Mutating a minibinder against a YcgL domain

The surface covered by this binder belongs to a bacterial YcgL domain-containing protein. It centres on a helix that displays a phenylalanine and a leucine among acidic and small polar side chains, and it extends onto a loop bearing aspartate, proline and leucine. The binder is a helical minibinder of 81 residues. Every structure and binding outcome described here comes from computation, and none from experiment.

Target sequence: MSQIYYLIRSRADGRYLVAHPQIATEATKKDGYLLMFREDFDALSYLNTHGADVAEQFAVESVAGSQVKSLLQRWGFVGVGIVQDPLLPKVDFLTHF

Starting binder sequence: SSAAEERRRERERLRRKFEMNYEALKNLMKHHPDLAAEAERIYRRLEEADVSDEEFPALYEEHKAEFYALLARYREIEARR

Predicted starting complex, target first:
């Protein structure tokens, strides 16, 4: 059974929350990294820490790890941004999953 | 010893994480005062627990499971609206 990961998705437009590395590139906002969490509560805590006022506009969605690559391809994400500790601003960016 | 320091650091990491999860539940459940009160009771019980650093991770996991059960109840209620 593949590992389950958690994503944050807008209820308004169905788009996934993404992150961009600090250094801006020629890439557009659409070429961001899919934010991904190892636990449901990490995603909820991220919303509360970084967007409490708008947290109700988002939902936590689970995804099987085996499906992440196809999701990246369908949406055109550069890769994943893994948040290990939602209290820290650190995001681990990976172009391959 | 460095093993004791490692257990203390792990306890503090778990405590921070538990507090963070509680704050997220409190915000999520702000319109459900009975659920918010349950979340606070669970949070306080762990915060006030008198256990060793070695015992704490198991107790944390038990309380985390209670938080997940509460979250599941919240989501079930919201799905009916």

The binder meets the target with its first and third helices. Its Asn21, Leu25, Phe67, Tyr68 and Leu71 surround target Phe41, while its Ala24 and Leu71 lie against target Leu44. Binder Met20 reaches target Ser45, Pro86 and Leu87, and binder Asn27 hydrogen-bonds to target Asn48. Basic binder residues pair with the target's acids: Lys17 and Lys64 with Glu39, Lys30 with Glu56, and Arg75 with Asp40. Each candidate makes one mutation in the parent sequence, meaning the best binder so far, and is compared with it.

The first candidate, Y68R in helix 3, is predicted to impair binding. Binder Tyr68 rests against target Asp40 and Phe41. Arginine still touches Phe41 and forms a salt bridge with Asp40, but binder Lys17 loses its bridge to target Glu39. The new charge pair apparently does not repay the loss of the ring and the other bridge.

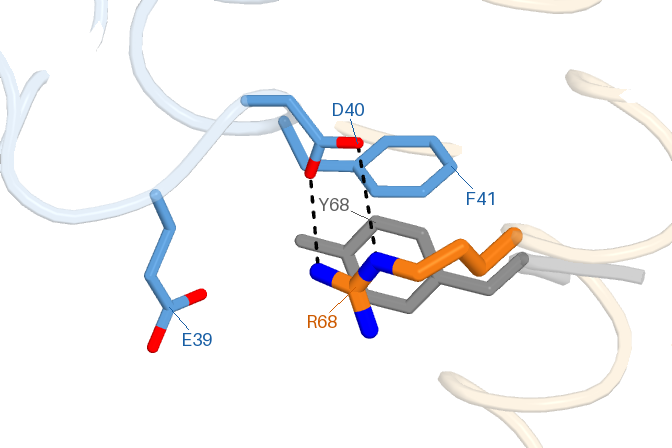
Y68R beside target Glu39, Asp40 and Phe41, with the old side chain in gray, the new one in orange and target residues in blue. These views use one predicted model apiece and draw its polar contacts as dashes; the text goes by what most predictions agree on, which may be fewer bonds.

Histidine at the same position, Y68H, also impairs predicted binding. The smaller ring keeps contact with target Phe41 but no longer lies against Asp40, which suggests that tyrosine's reach is useful. The starting design remains the parent sequence.

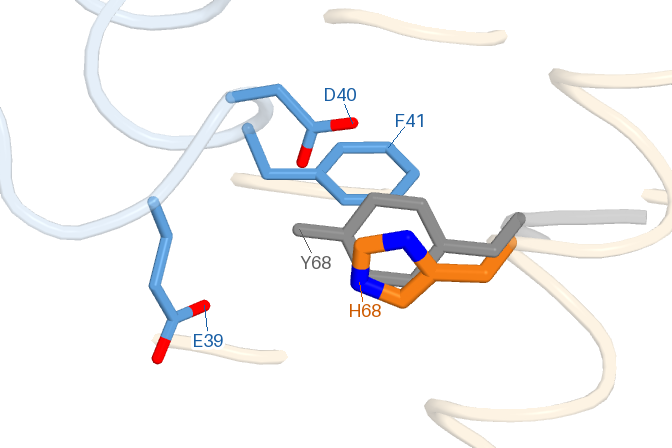
Y68H with target Glu39, Asp40 and Phe41.

One turn along helix 3, L71I is predicted to impair binding. Isoleucine touches target Phe41 and Leu44 just as leucine does, and binder Ala24 gains contact with target Ser45, so the contacts do not explain the result. Isoleucine branches closer to the backbone and may suit this helical site less well. Leucine stays.

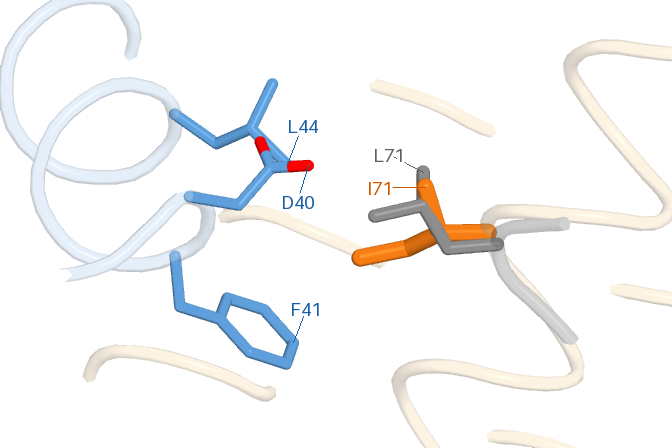
L71I with target Asp40, Phe41 and Leu44.

H31R, in a binder loop, leaves predicted binding about the same. Histidine only grazes target Glu56, whereas arginine forms a salt bridge with it. Binder Arg13 also pairs with target Asp85, and binder Ala24 meets target Asn48. Exposed salt bridges often yield little because water already solvates both charges, which may apply here. The mutation is not kept.

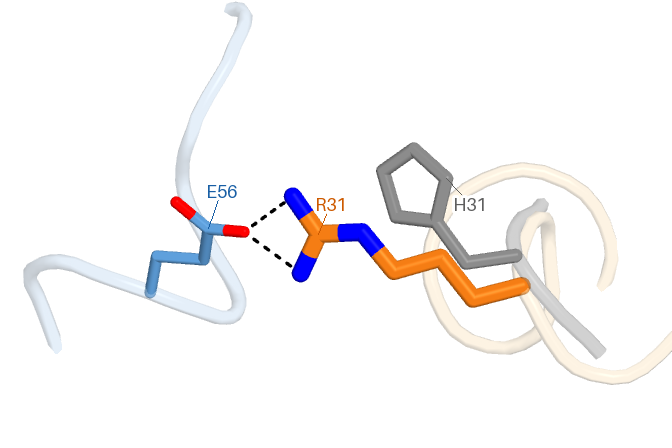
H31R with target Glu56.

The next candidate, R13Y in helix 1, is predicted to improve binding. Arg13 has no lasting contact with the target in the parent sequence, but tyrosine hydrogen-bonds to target Asp85 and lies against both Asp85 and Leu87. A ring tipped with a hydroxyl seems well suited to a loop that mixes nonpolar surface with a carboxylate. Elsewhere, binder Ala24 gains contact with target Asn48 and binder Tyr68 bonds to the backbone of target Phe41, while binder Lys17 loses its bridge to target Glu39. This candidate becomes the parent sequence.

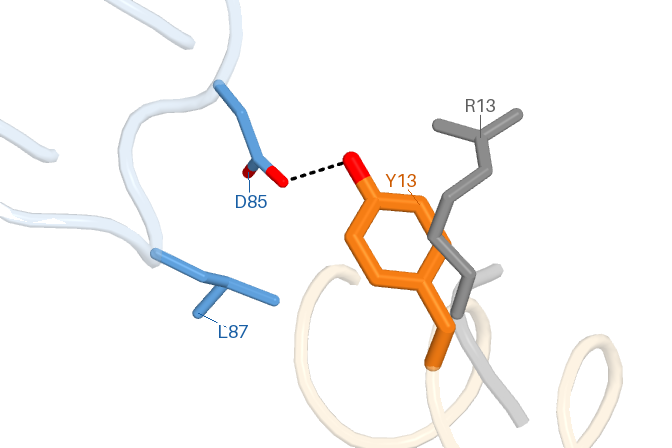
R13Y with target Asp85 and Leu87.

Removing the new hydroxyl with Y13F is predicted to impair binding severely. Phenylalanine still touches target Asp85, but the hydrogen bond and the contact with Leu87 are gone. The hydroxyl probably helps to position the ring as well as supplying a bond.

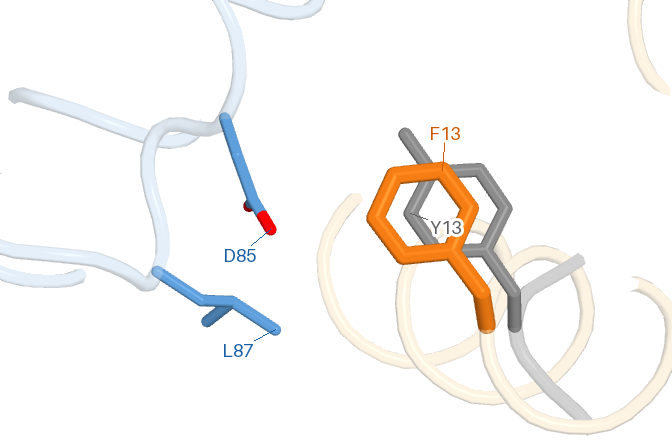
Y13F with target Asp85 and Leu87.

With K30Y, in the loop after helix 1, predicted binding is impaired. In this parent sequence Lys30 only brushes target Glu56, and tyrosine finds no steady partner. So small a change in contacts explains little, although a positive charge may be useful near an acidic surface. Lysine is retained.

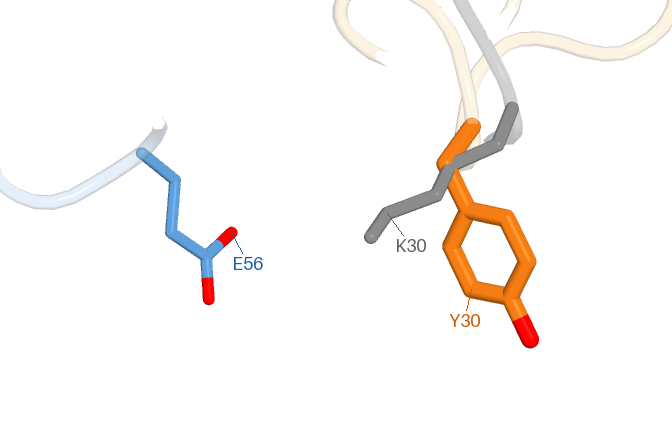
K30Y with target Glu56.

N21Y, in helix 1, improves predicted binding. Asparagine touches target Phe41 and hydrogen-bonds to Ser45; tyrosine keeps the Phe41 contact and bonds to target Asp42 instead. Binder Lys17 gives up a salt bridge with Asp42 and settles against target Leu87. The gain may come from giving Phe41 an aromatic neighbour that can also reach a carboxylate. The parent sequence now carries R13Y and N21Y.

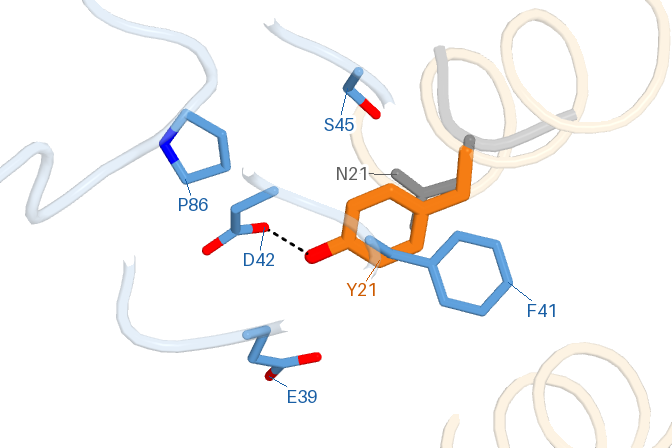
N21Y with target Glu39, Phe41, Asp42, Ser45 and Pro86.

The loop mutation H31G makes no appreciable difference to predicted binding. Neither histidine nor glycine holds a contact with the target. Together with the arginine result, this suggests that position 31 contributes little, and the parent sequence is unchanged.

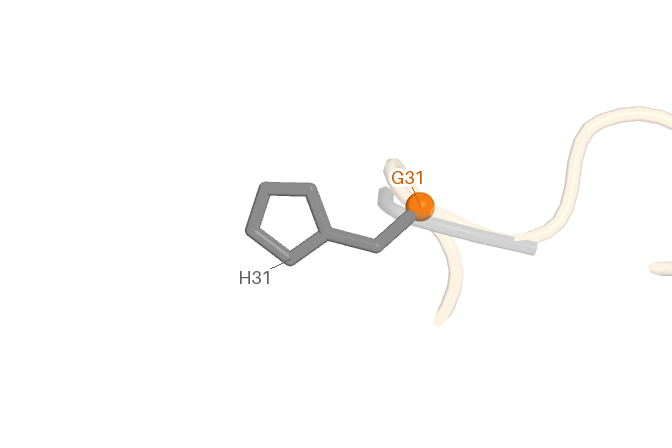
H31G, with no target residue close enough to be drawn.

Back in helix 1, Y13L is predicted to impair binding. Leucine keeps none of tyrosine's contacts with target Asp85 and Leu87, and binder Lys17 also leaves Leu87. Hydrophobic character alone appears insufficient to engage this loop.

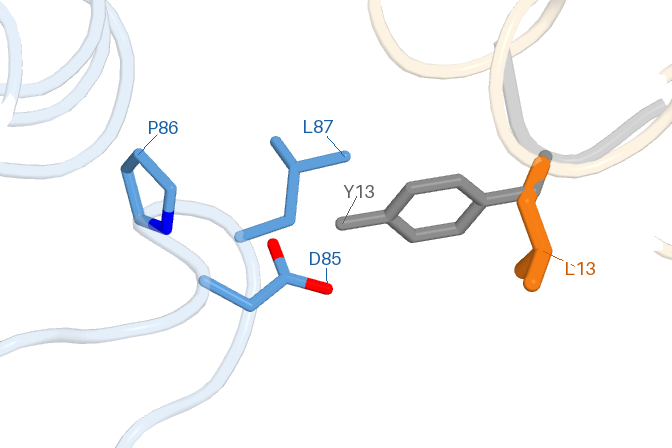
Y13L with target Asp85, Pro86 and Leu87.

The candidate carrying Y21V shows impaired binding in the prediction. Valine still touches target Phe41, as binder Lys64 now does, but it cannot hydrogen-bond to target Asp42. Since asparagine, tyrosine and valine all contact Phe41, tyrosine's advantage probably lies in its larger ring, its bond to Asp42, or both.

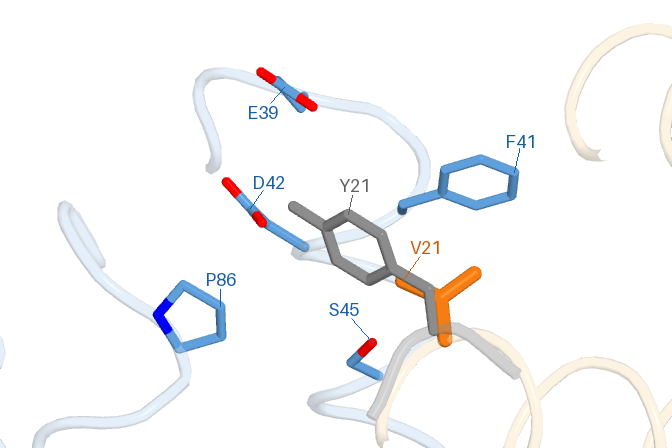
Y21V with target Glu39, Phe41, Asp42, Ser45 and Pro86.

Y68R, tried again in the current parent sequence, is predicted to leave binding essentially unchanged. Here Tyr68 lies against target Asp40 and Phe41 and hydrogen-bonds to Glu39 and the Phe41 backbone. Arginine keeps only the packing against Phe41, but binder Leu28 gains contact with target Leu44, and binder Lys64 with Phe41. These additions may compensate, illustrating how one mutation can fare differently in different backgrounds. Tyrosine stays.

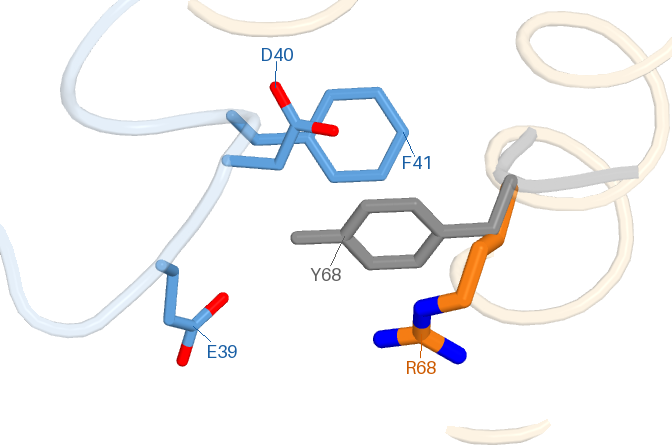
Y68R with target Glu39, Asp40 and Phe41.

Repeating Y13F, now alongside Tyr21, impairs predicted binding. Phenylalanine makes no lasting target contact, and binder Lys17 loses target Leu87. Binder Arg16 gains a salt bridge with target Asp85 and binder Tyr21 gains packing against target Asp42, apparently without making up the loss. Both backgrounds thus point to the hydroxyl of Tyr13.

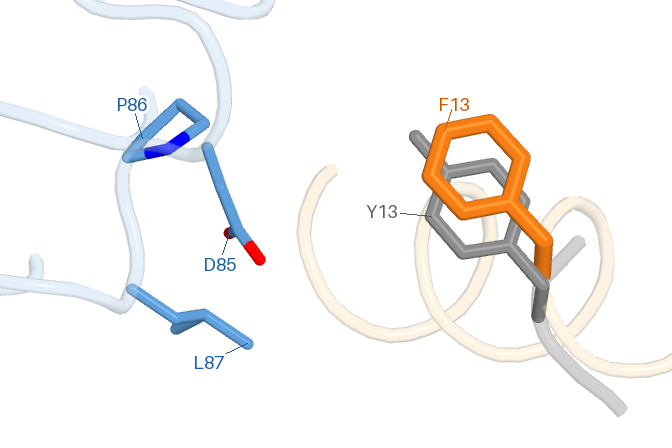
Y13F with target Asp85, Pro86 and Leu87.

A24G, in helix 1, is predicted to impair binding greatly. Alanine sits against target Leu44 and Asn48, whereas glycine scarcely reaches Asn48. Binder Leu28 gains contact with Leu44, and binder Lys17 loses target Leu87. Removing the methyl group probably leaves a gap, and glycine's flexibility may also weaken the helix. Alanine is kept.

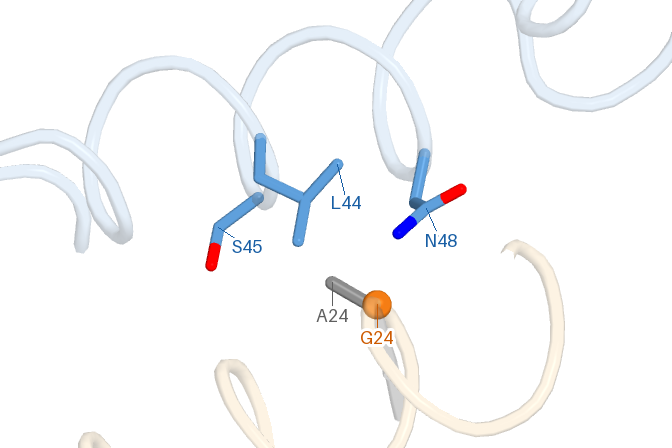
A24G with target Leu44, Ser45 and Asn48.

Predicted binding is about the same after A65R in helix 3. Neither side chain engages the target steadily, so the added charge appears to have no partner. The mutation is not carried forward.

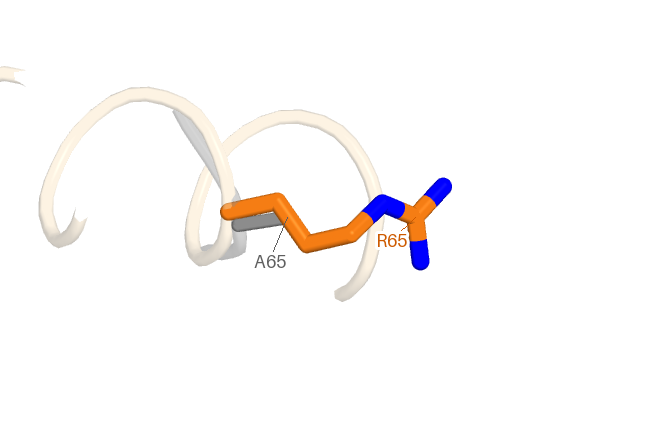
A65R, with no target residue near enough to be shown.

Farther along helix 3, R75F is predicted to impair binding sharply. The salt bridge to target Asp40 disappears, and phenylalanine makes no steady contact in its place. Binder Tyr68 trades its hydrogen bonds to target Glu39 and the Phe41 backbone for one to Asp40, and binder Leu71 loses Phe41. The disturbance seems to spread into the centre of the interface.

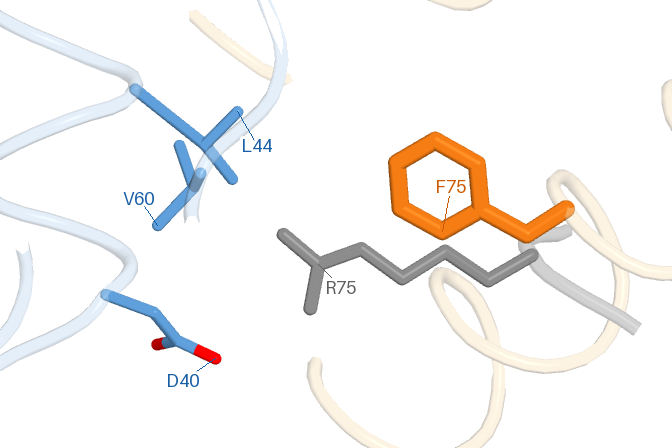
R75F with target Asp40, Leu44 and Val60.

Methionine at that position, R75M, also greatly impairs predicted binding. Again the bridge to target Asp40 is lost, and binder Tyr68 bonds to Asp40 while releasing the backbone of target Phe41. A flexible chain and a rigid ring both fare badly, so the missing charge pair is the likeliest common cause. Arginine stays.

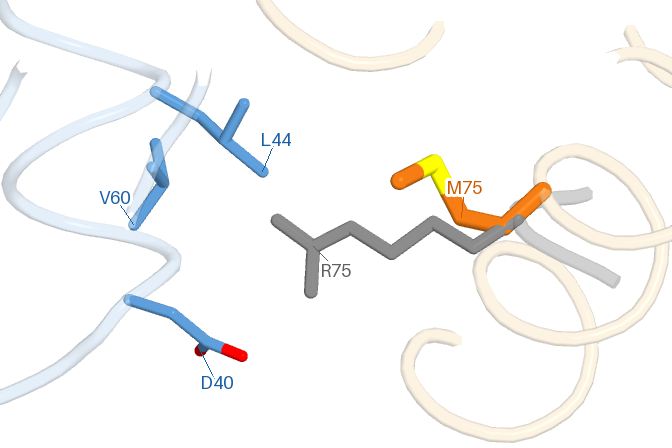
R75M with target Asp40, Leu44 and Val60.

The best design overall carries R13Y and N21Y. It is predicted to bind far better than the starting design, and its interface is modelled with confidence.

Final binder sequence: SSAAEERRREREYLRRKFEMYYEALKNLMKHHPDLAAEAERIYRRLEEADVSDEEFPALYEEHKAEFYALLARYREIEARR

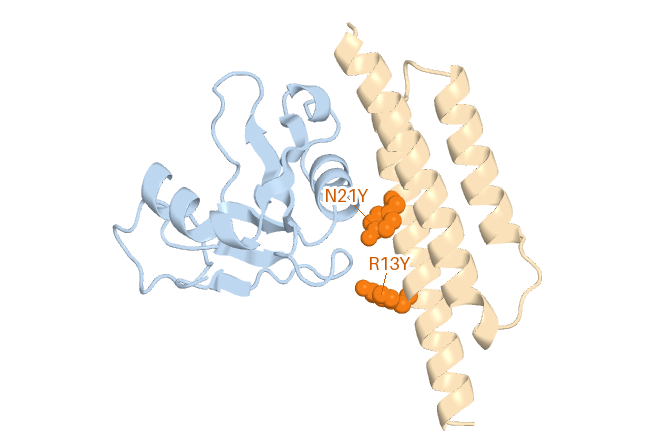
The final complex, with the target in pale blue, the binder in pale orange and the changed side chains, Tyr13 and Tyr21, as orange spheres.

The predictions favor a binder that encloses target Phe41 and Leu44 in nonpolar surface while bonding to the nearby acids. They favor tyrosine at binder position 13, for target Asp85 and Leu87, and at position 21, for target Phe41 and Asp42. They also favor alanine over glycine at 24, leucine over isoleucine at 71, and arginine at 75 to pair with target Asp40. Tyrosine at 68 is not bettered, although arginine matches it in the later background. Binder Met20, Leu25, Asn27, Lys64 and Phe67 contact the target in both the starting and final models but remain untested. The changes to avoid most are glycine at 24, a nonpolar replacement at 75 and loss of the hydroxyl at 13. Valine at 21, tyrosine at 30 and histidine at 68 are also disfavored, while extra positive charge at 31 or 65 brings no predicted gain.